Engineer: The target is an AraC-family transcriptional regulator from Betaproteobacteria, possibly just one domain of it.

Target sequence: MFLLLTYTRLGTDDIDKLQRARDLMQSHMDRALTIAYLSAAVGMNECKFKQGFRELFGAPPHRFLQELRMRRAWTLLESGSRVAQAAYAVGYEHPANFSVAFTRYFGRTPKSVR

Starting nanobody, numbered sequentially along the chain: QVQLQESGGGLVQAGGSLRLSCAASGNISSLDVMGWYRQAPGKEREFVAGIAFLGYAKYADSVKGRFTISRDNAKNTVYLQMNSLKPEDTAVYYCAVGENFASFYNREDLYWGQGTQVTVSS

Here is the predicted structure of the unmutated complex.
Amino acid sequence: MFLLLTYTRLGTDDIDKLQRARDLMQSHMDRALTIAYLSAAVGMNECKFKQGFRELFGAPPHRFLQELRMRRAWTLLESGSRVAQAAYAVGYEHPANFSVAFTRYFGRTPKSVR
Amino acid sequence: QVQLQESGGGLVQAGGSLRLSCAASGNISSLDVMGWYRQAPGKEREFVAGIAFLGYAKYADSVKGRFTISRDNAKNTVYLQMNSLKPEDTAVYYCAVGENFASFYNREDLYWGQGTQVTVSS
């Protein structure tokens, strides 16, 4: 059975580029990782990047990055990091915005996980 | 470095249900797609279902509407709820994990479980 990648035909080179972008999210999530930045970093058109990423990983890049950031933030808080430290480590400029996002995502405040 | 622990297989009558589980451990941080293949005697191993990290699921046409794949990322565990089972579903079911849907579909760089037998009697 052939798994169909809809809307975008991805070659082996495209798959490798998209995997590299995913790996950049994991290793550099504290940076400003916009579509423009990620697509340029791997040498891919933004439209193809967005569609291809969704087909390979099952989510838009920004939602995937948010998931990675929230999961790492949880680990940092469990290990004793302060809320602001966790926020900055996962790429939030403002700890208040981080706390809102974290609480919405997990249903618990960052402080409660510490 | 990747370990997959499958469970939940068995014998069931046609029309019945089974739920398979597969827990992944080891160096799995870059393995975003989990799922299931199956192999009936004398046939090639075939795709059943796969699920991405954030819950996007894909199914083989033969199981769509009857099987539901889900995952618990906190436990690194994938589940396959198999309802309305038919004798044609009889096979060894293999858990698999891979980097992305292309790797999963093309069977490139996948890690495999040992398989669990599902037998559906008429």

Analyst: Every structure and binding effect discussed here is computed, not measured.

Engineer: In the binder, Y56 in CDR2 rests on target G58, and E99 in CDR3 on target Q19. Does Y56->F + E99->T improve affinity?

Analyst: No, predicted affinity drops. F56 still lies against G58, but T99 only grazes target Q19 and F57. Threonine may be too short, though the lost tyrosine hydroxyl could also matter.

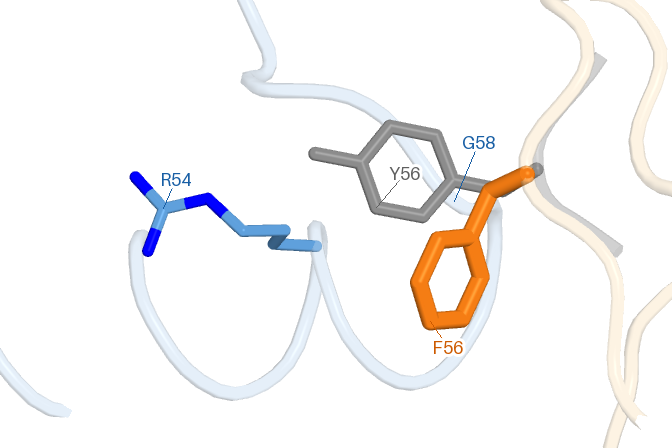
Y56->F near target R54 and G58, with the old side chain gray, the new one orange and target residues blue. These views use one predicted model apiece and draw its polar contacts as dashes; the text goes by what most predictions agree on, which may be fewer bonds.

Engineer: Is S30->G + Y56->T a stronger binder than the start? S30, in CDR1, brushes target Q19 and R22, and Y56 rests on G58.

Analyst: Yes, it is predicted to be stronger, and it becomes the current lead. T56 keeps the packing and hydrogen-bonds to the backbone of G58. G30 remains peripheral, while binder S29 loses its backbone hydrogen bond to R22. The new bond or glycine's backbone freedom could explain the gain.

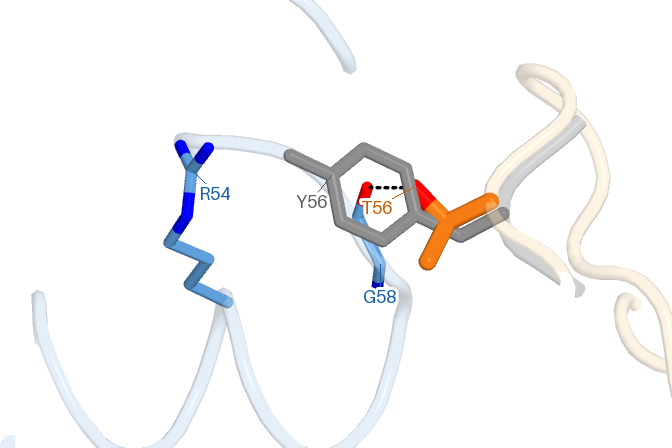
Y56->T beside target R54 and G58.

Engineer: Tell me whether K58->L + E108->R affects binding. Binder K58 in CDR2 just reaches target E55, and E108 in CDR3 skims target M1.

Analyst: It doesn't appear to in the predictions, so neither is kept. L58 settles against M1, R108 grazes target T12, and binder N73 loses contact with target R71. These exchanges at the rim may count for little.

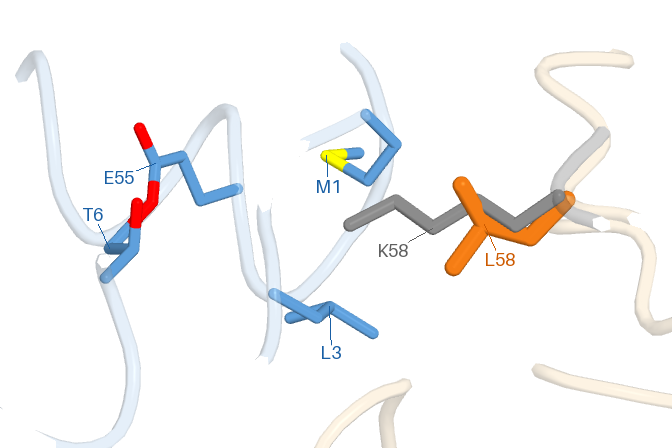
K58->L with target M1, L3, T6 and E55.

Engineer: In CDR3, A102 sits against target L3 and I15, while N106 has no stable partner. Does A102->I + N106->I leave affinity intact?

Analyst: No, predicted affinity drops sharply, and there is no reliable pose to inspect. Branched isoleucine may crowd the space alanine occupies, or replacing N106 may distort the loop.

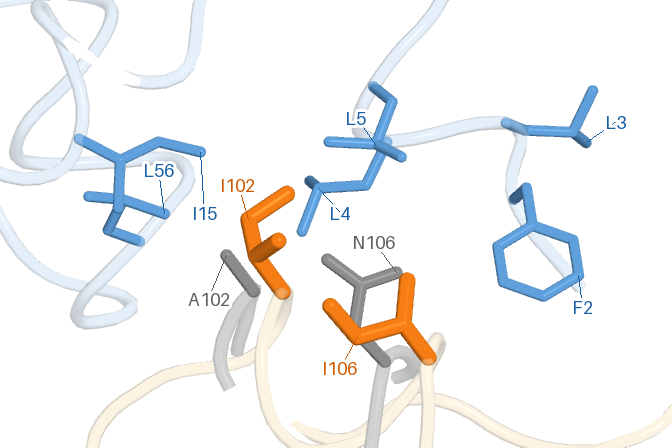
A102->I + N106->I among target F2, L3, L4, L5, I15 and L56.

Engineer: What happens if we go with F101->Y + Y105->W? Binder F101 lies against target L56, their backbones hydrogen-bonded, and binder Y105 makes no consistent contact.

Analyst: Predicted binding gets much weaker, and the model cannot place the binder with confidence. Both rings gain bulk, which may upset the loop that presents F101's backbone.

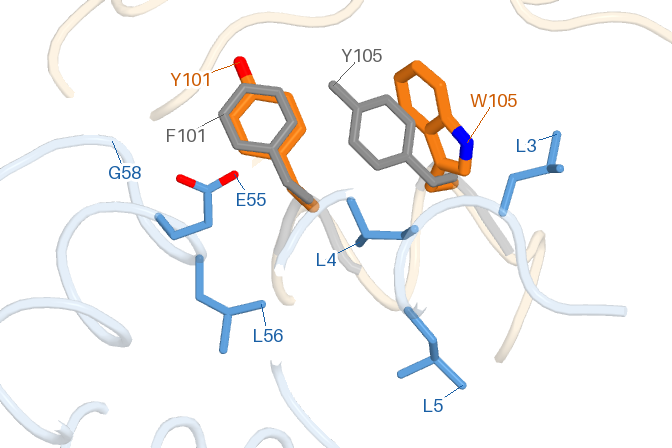
F101->Y + Y105->W near target L3, L4, L5, E55, L56 and G58.

Engineer: Is binding worse or better with F53->L + E108->R? F53, in CDR2, leans on target E67 and R71, and E108 skims M1.

Analyst: Better, by prediction, and both replacements join the current lead. L53 nestles against target F64 and E67, R108 has no steady partner, and binder N73 leaves R71. Since E108->R also appeared in a neutral step, leucine is the likelier contributor, perhaps fitting this helix face better than a rigid ring.

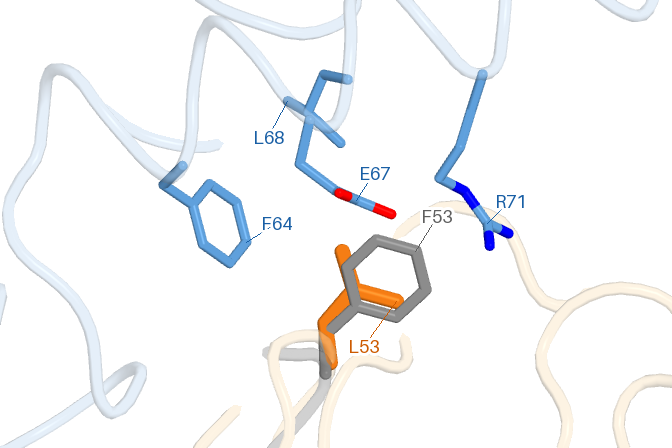
F53->L against target F64, E67, L68 and R71.

Engineer: Does L53->F + N100->G improve affinity? L53 touches F64 and E67, while N100 in CDR3 hydrogen-bonds to Q19 and rests on target L56 and F57.

Analyst: No, predicted affinity falls steeply, with no trustworthy pose. Earlier designs tolerate F53, so suspicion falls on glycine, which removes the amide and its packing and may loosen the loop.

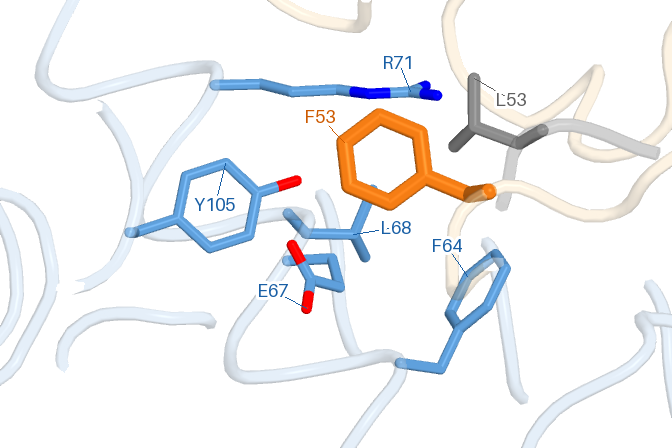
L53->F with the target's F64, E67, L68, R71 and Y105.

Engineer: Is S29->D + T56->I stronger than the current lead? S29 now has no stable contact, and T56 hydrogen-bonds to G58.

Analyst: No, it is predicted to be weaker. D29 finds no partner, and I56 touches G58 without the hydrogen bond. A wholly nonpolar side chain may suit that backbone poorly, though the added charge could contribute.

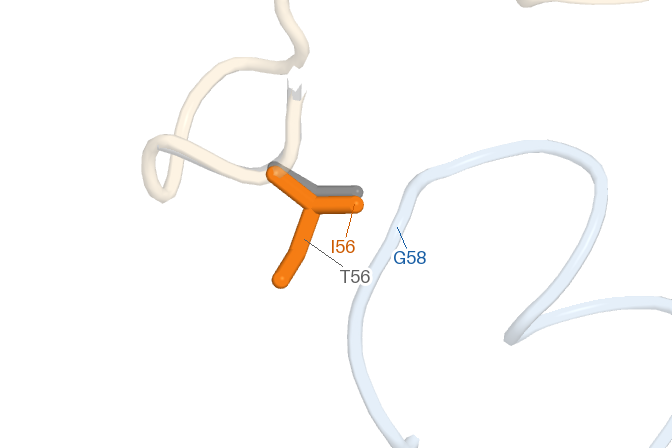
T56->I beside target G58.

Engineer: Tell me whether D32->R + N100->S affects binding. D32, in CDR1, forms a salt bridge with target R22 and touches F64. N100 bridges Q19, L56 and F57.

Analyst: It seems to: predicted binding weakens greatly, and no dependable pose emerges. Arginine would bring a positive charge up to R22, and serine may fall short of Q19. Either could be responsible.

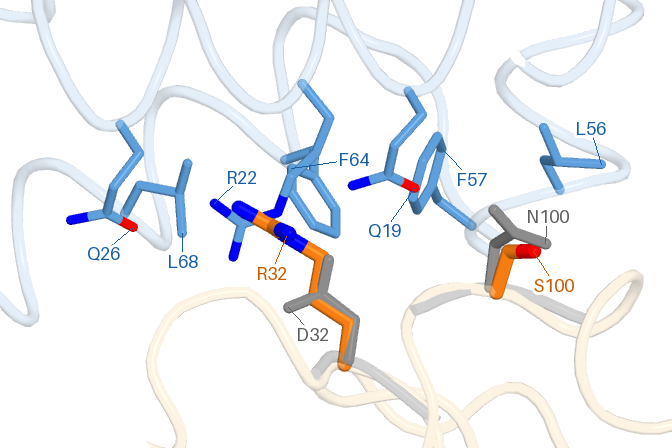
D32->R + N100->S laid onto the earlier design's pose, near target Q19, R22, L56, F57 and F64.

Engineer: Does N100->K + Y105->G leave affinity intact? N100 holds that bond to Q19, and binder Y105 lightly touches M1.

Analyst: No, expected affinity drops a long way, and the placement is uncertain. A long, charged lysine probably cannot mimic a compact amide beside L56 and F57. Losing the tyrosine might also destabilize CDR3.

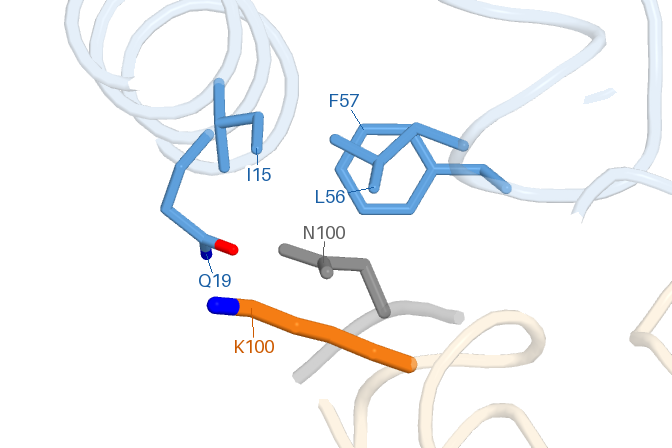
N100->K among target I15, Q19, L56 and F57.

Engineer: What happens with L53->Q + A102->S? L53 sits on F64 and E67, and A102 on I15.

Analyst: Predicted binding gets weaker. Q53 hydrogen-bonds to R71 but gives up leucine's packing, while S102 touches target L3 and I15. Both put polar groups where nonpolar ones served, and the new bond apparently doesn't compensate.

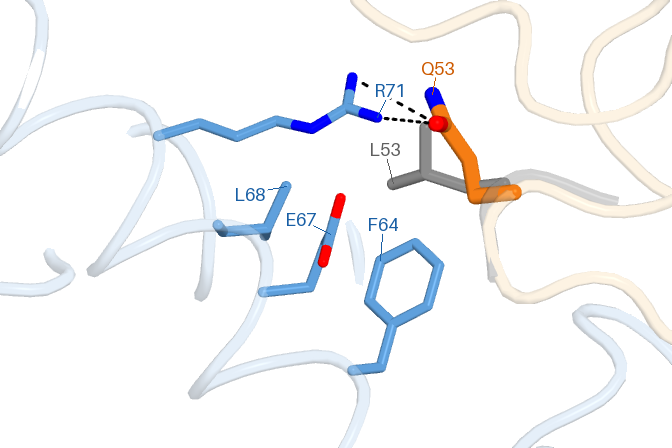
L53->Q with target F64, E67, L68 and R71.

Engineer: Is binding worse or better with T56->Y + R108->E? T56 bonds to G58, and R108 has no regular contact.

Analyst: Neither; the prediction is about unchanged, and the current lead stays. Y56 rests on G58 without the hydrogen bond, E108 grazes M1, and binder Y105 picks up target L5. So threonine's bond looks dispensable here, which points toward G30 and L53 as the useful changes.

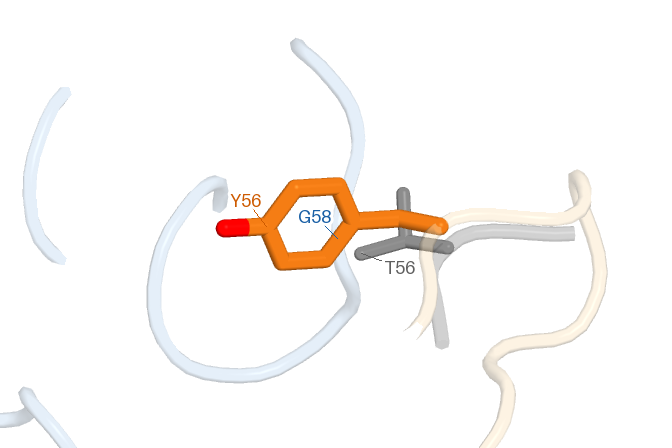
T56->Y beside target G58.

Engineer: Does G30->S + L53->F improve affinity? G30 brushes Q19 and R22, and L53 lies against F64 and E67.

Analyst: No, predicted affinity drops. F53 touches F64, E67 and R71, S30 also grazes target D23, and S29 regains its bond to R22. The contacts don't explain the loss, but it supports keeping G30 and L53 together. It is also milder than L53->F + N100->G, further implicating the loss of N100 there.

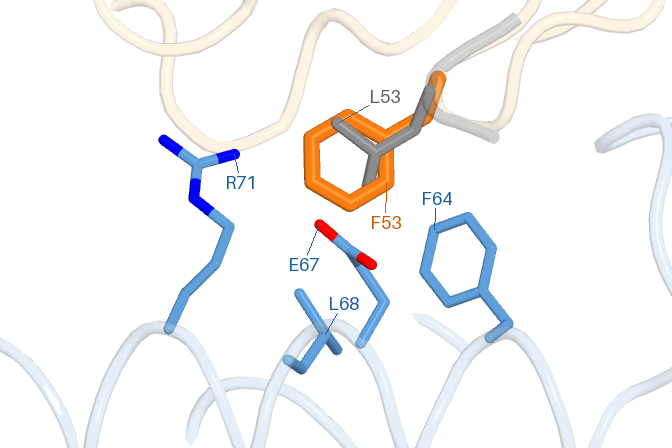
L53->F against target F64, E67, L68 and R71.

Engineer: Is L53->A + T56->H stronger than the current lead? These positions hold the F64 and E67 packing and the bond to G58.

Analyst: No, it is predicted to be far weaker. A53 loses steady contact with the target, and H56 touches G58 without bonding. Alanine is probably too small to reach the helix, though histidine may share the blame.

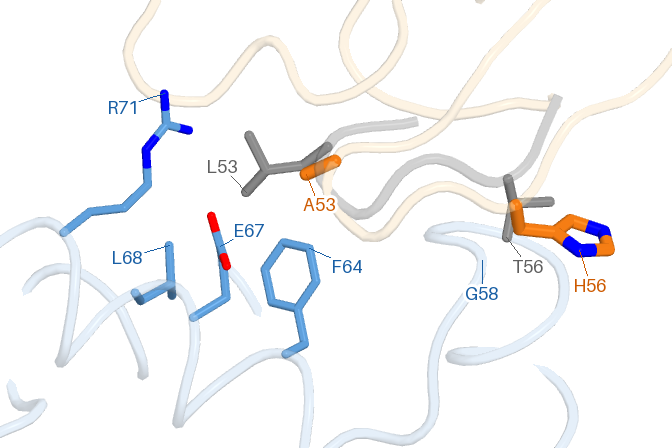
L53->A + T56->H with target G58, F64, E67, L68 and R71.

Engineer: Tell me whether T56->I + F101->W affects binding. T56 bonds to G58, and F101 pairs with the backbone of target L56 while resting against that residue.

Analyst: It seems to: computed binding weakens severely. I56 loses the hydrogen bond, yet W101 keeps both its backbone pairing and its packing, so contacts hardly account for a drop this large. The earlier step with I56 cost less, hinting that tryptophan's bulk adds strain.

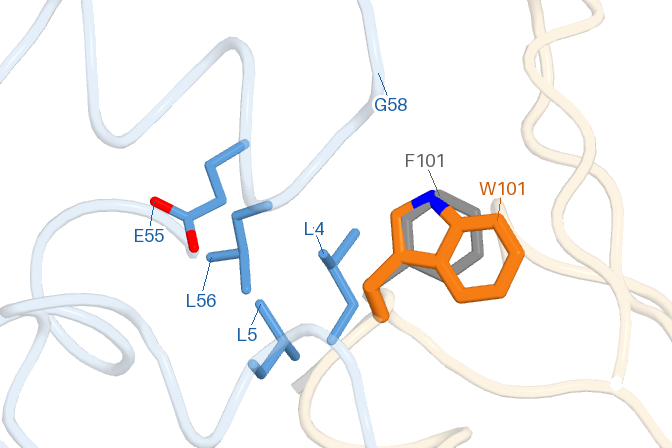
F101->W near target L4, L5, E55, L56 and G58.

Engineer: Does D32->Y + R108->Y leave affinity intact? D32 pairs with R22 and touches F64, while R108 has no steady partner.

Analyst: No, predicted affinity drops. Y32 lies against target R22, F57, F64 and L68 and hydrogen-bonds to Q26, while Y108 stays unengaged. Binder E99 takes over the salt bridge to R22 and swaps its packing on Q19 for a hydrogen bond. But N100 loses its bond to Q19, and binder L54 leaves F64. The ring seems to gain contacts at its neighbors' expense.

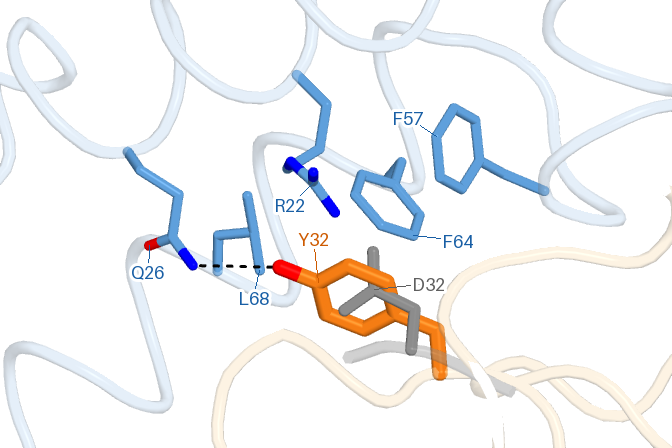
D32->Y among target R22, Q26, F57, F64 and L68.

Engineer: What happens with T56->N + R108->N? T56 has its bond to G58, and R108 holds no contact.

Analyst: Nothing really; predicted binding is roughly unchanged, so the current lead stands. N56 touches G58 without the bond, and N108 makes no steady contact. Both positions appear to accept more than one polar residue.

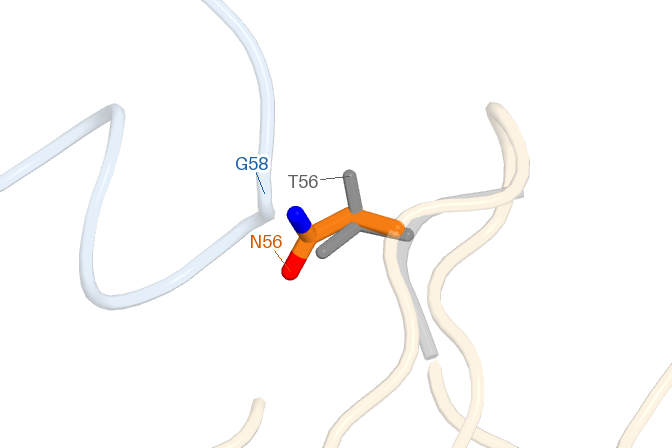
T56->N beside target G58.

Engineer: Is binding worse or better with T56->Q + N100->Y? T56 bonds to G58, and N100 bonds to Q19 while lying against L56 and F57.

Analyst: Much worse, by prediction, with no credible pose. Tyrosine may be too big for asparagine's site. Every variant replacing N100 has fared this way, although each carries a second replacement.

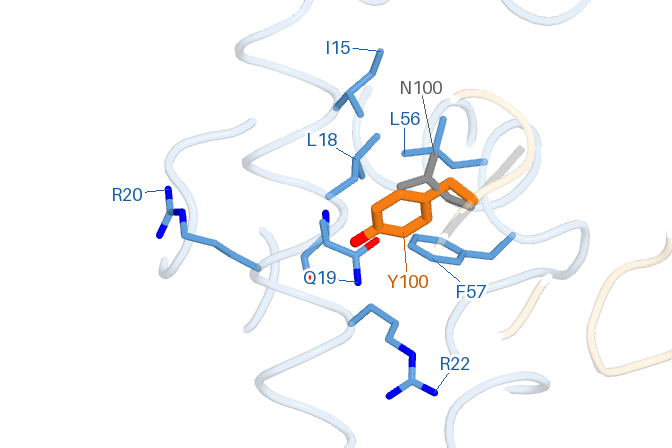
N100->Y laid onto the earlier design's pose, near target I15, Q19, R22, L56 and F57.

Engineer: Does D32->N + R107->K improve affinity? D32 has the salt bridge to R22 and touches F64. R107, in CDR3, has no stable target contact.

Analyst: No, predicted affinity drops heavily. N32 touches F57 and F64 but loses the salt bridge, and K107 stays unengaged. Binder L54 and F101 lose their packing on F64 and L56, respectively, while binder N76 gains a hydrogen bond to R71. Asparagine is close to aspartate in shape, so the missing charge is the likely cause, though R107 might support the loop.

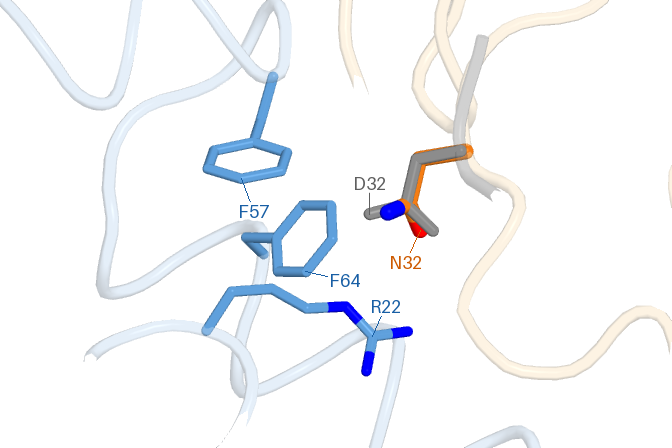
D32->N with target R22, F57 and F64.

Engineer: Which design comes out best overall?

Analyst: The current lead, carrying S30->G + F53->L + Y56->T + E108->R. It is predicted to bind far better than the start, with a confidently modelled interface.

Final sequence: QVQLQESGGGLVQAGGSLRLSCAASGNISGLDVMGWYRQAPGKEREFVAGIALLGTAKYADSVKGRFTISRDNAKNTVYLQMNSLKPEDTAVYYCAVGENFASFYNRRDLYWGQGTQVTVSS

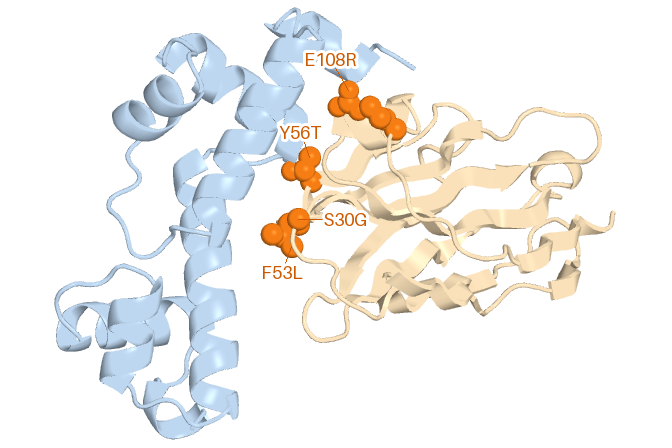
The final complex, with the target pale blue, the binder pale orange and side chains that differ from the start as orange spheres.

Engineer: What does this target want from a binder?

Analyst: The predictions favor a negative charge at binder position 32, facing target R22. In CDR2, they favor a medium-sized nonpolar residue at 53: leucine covers target F64 and E67, alongside binder L54, which also reaches target A59 and R63. Threonine at 56 can bond to the backbone of target G58, but tyrosine and asparagine also appear workable. Glycine at 30 is worth keeping, though its effect is never isolated.

In CDR3, the favored arrangement is E99 against target Q19, the compact amide of N100 bonding to Q19 beside L56 and F57, F101 pairing with the backbone of L56, and a small A102 against I15. Position 108 seems permissive.

Because the replacements come in pairs, individual blame remains an inference. Still, the predictions argue against removing the charge at 32, replacing N100, enlarging 101 or 102, putting alanine or glutamine at 53, or using isoleucine at 56. Extra contacts alone do not ensure better predicted binding, especially when they displace existing ones.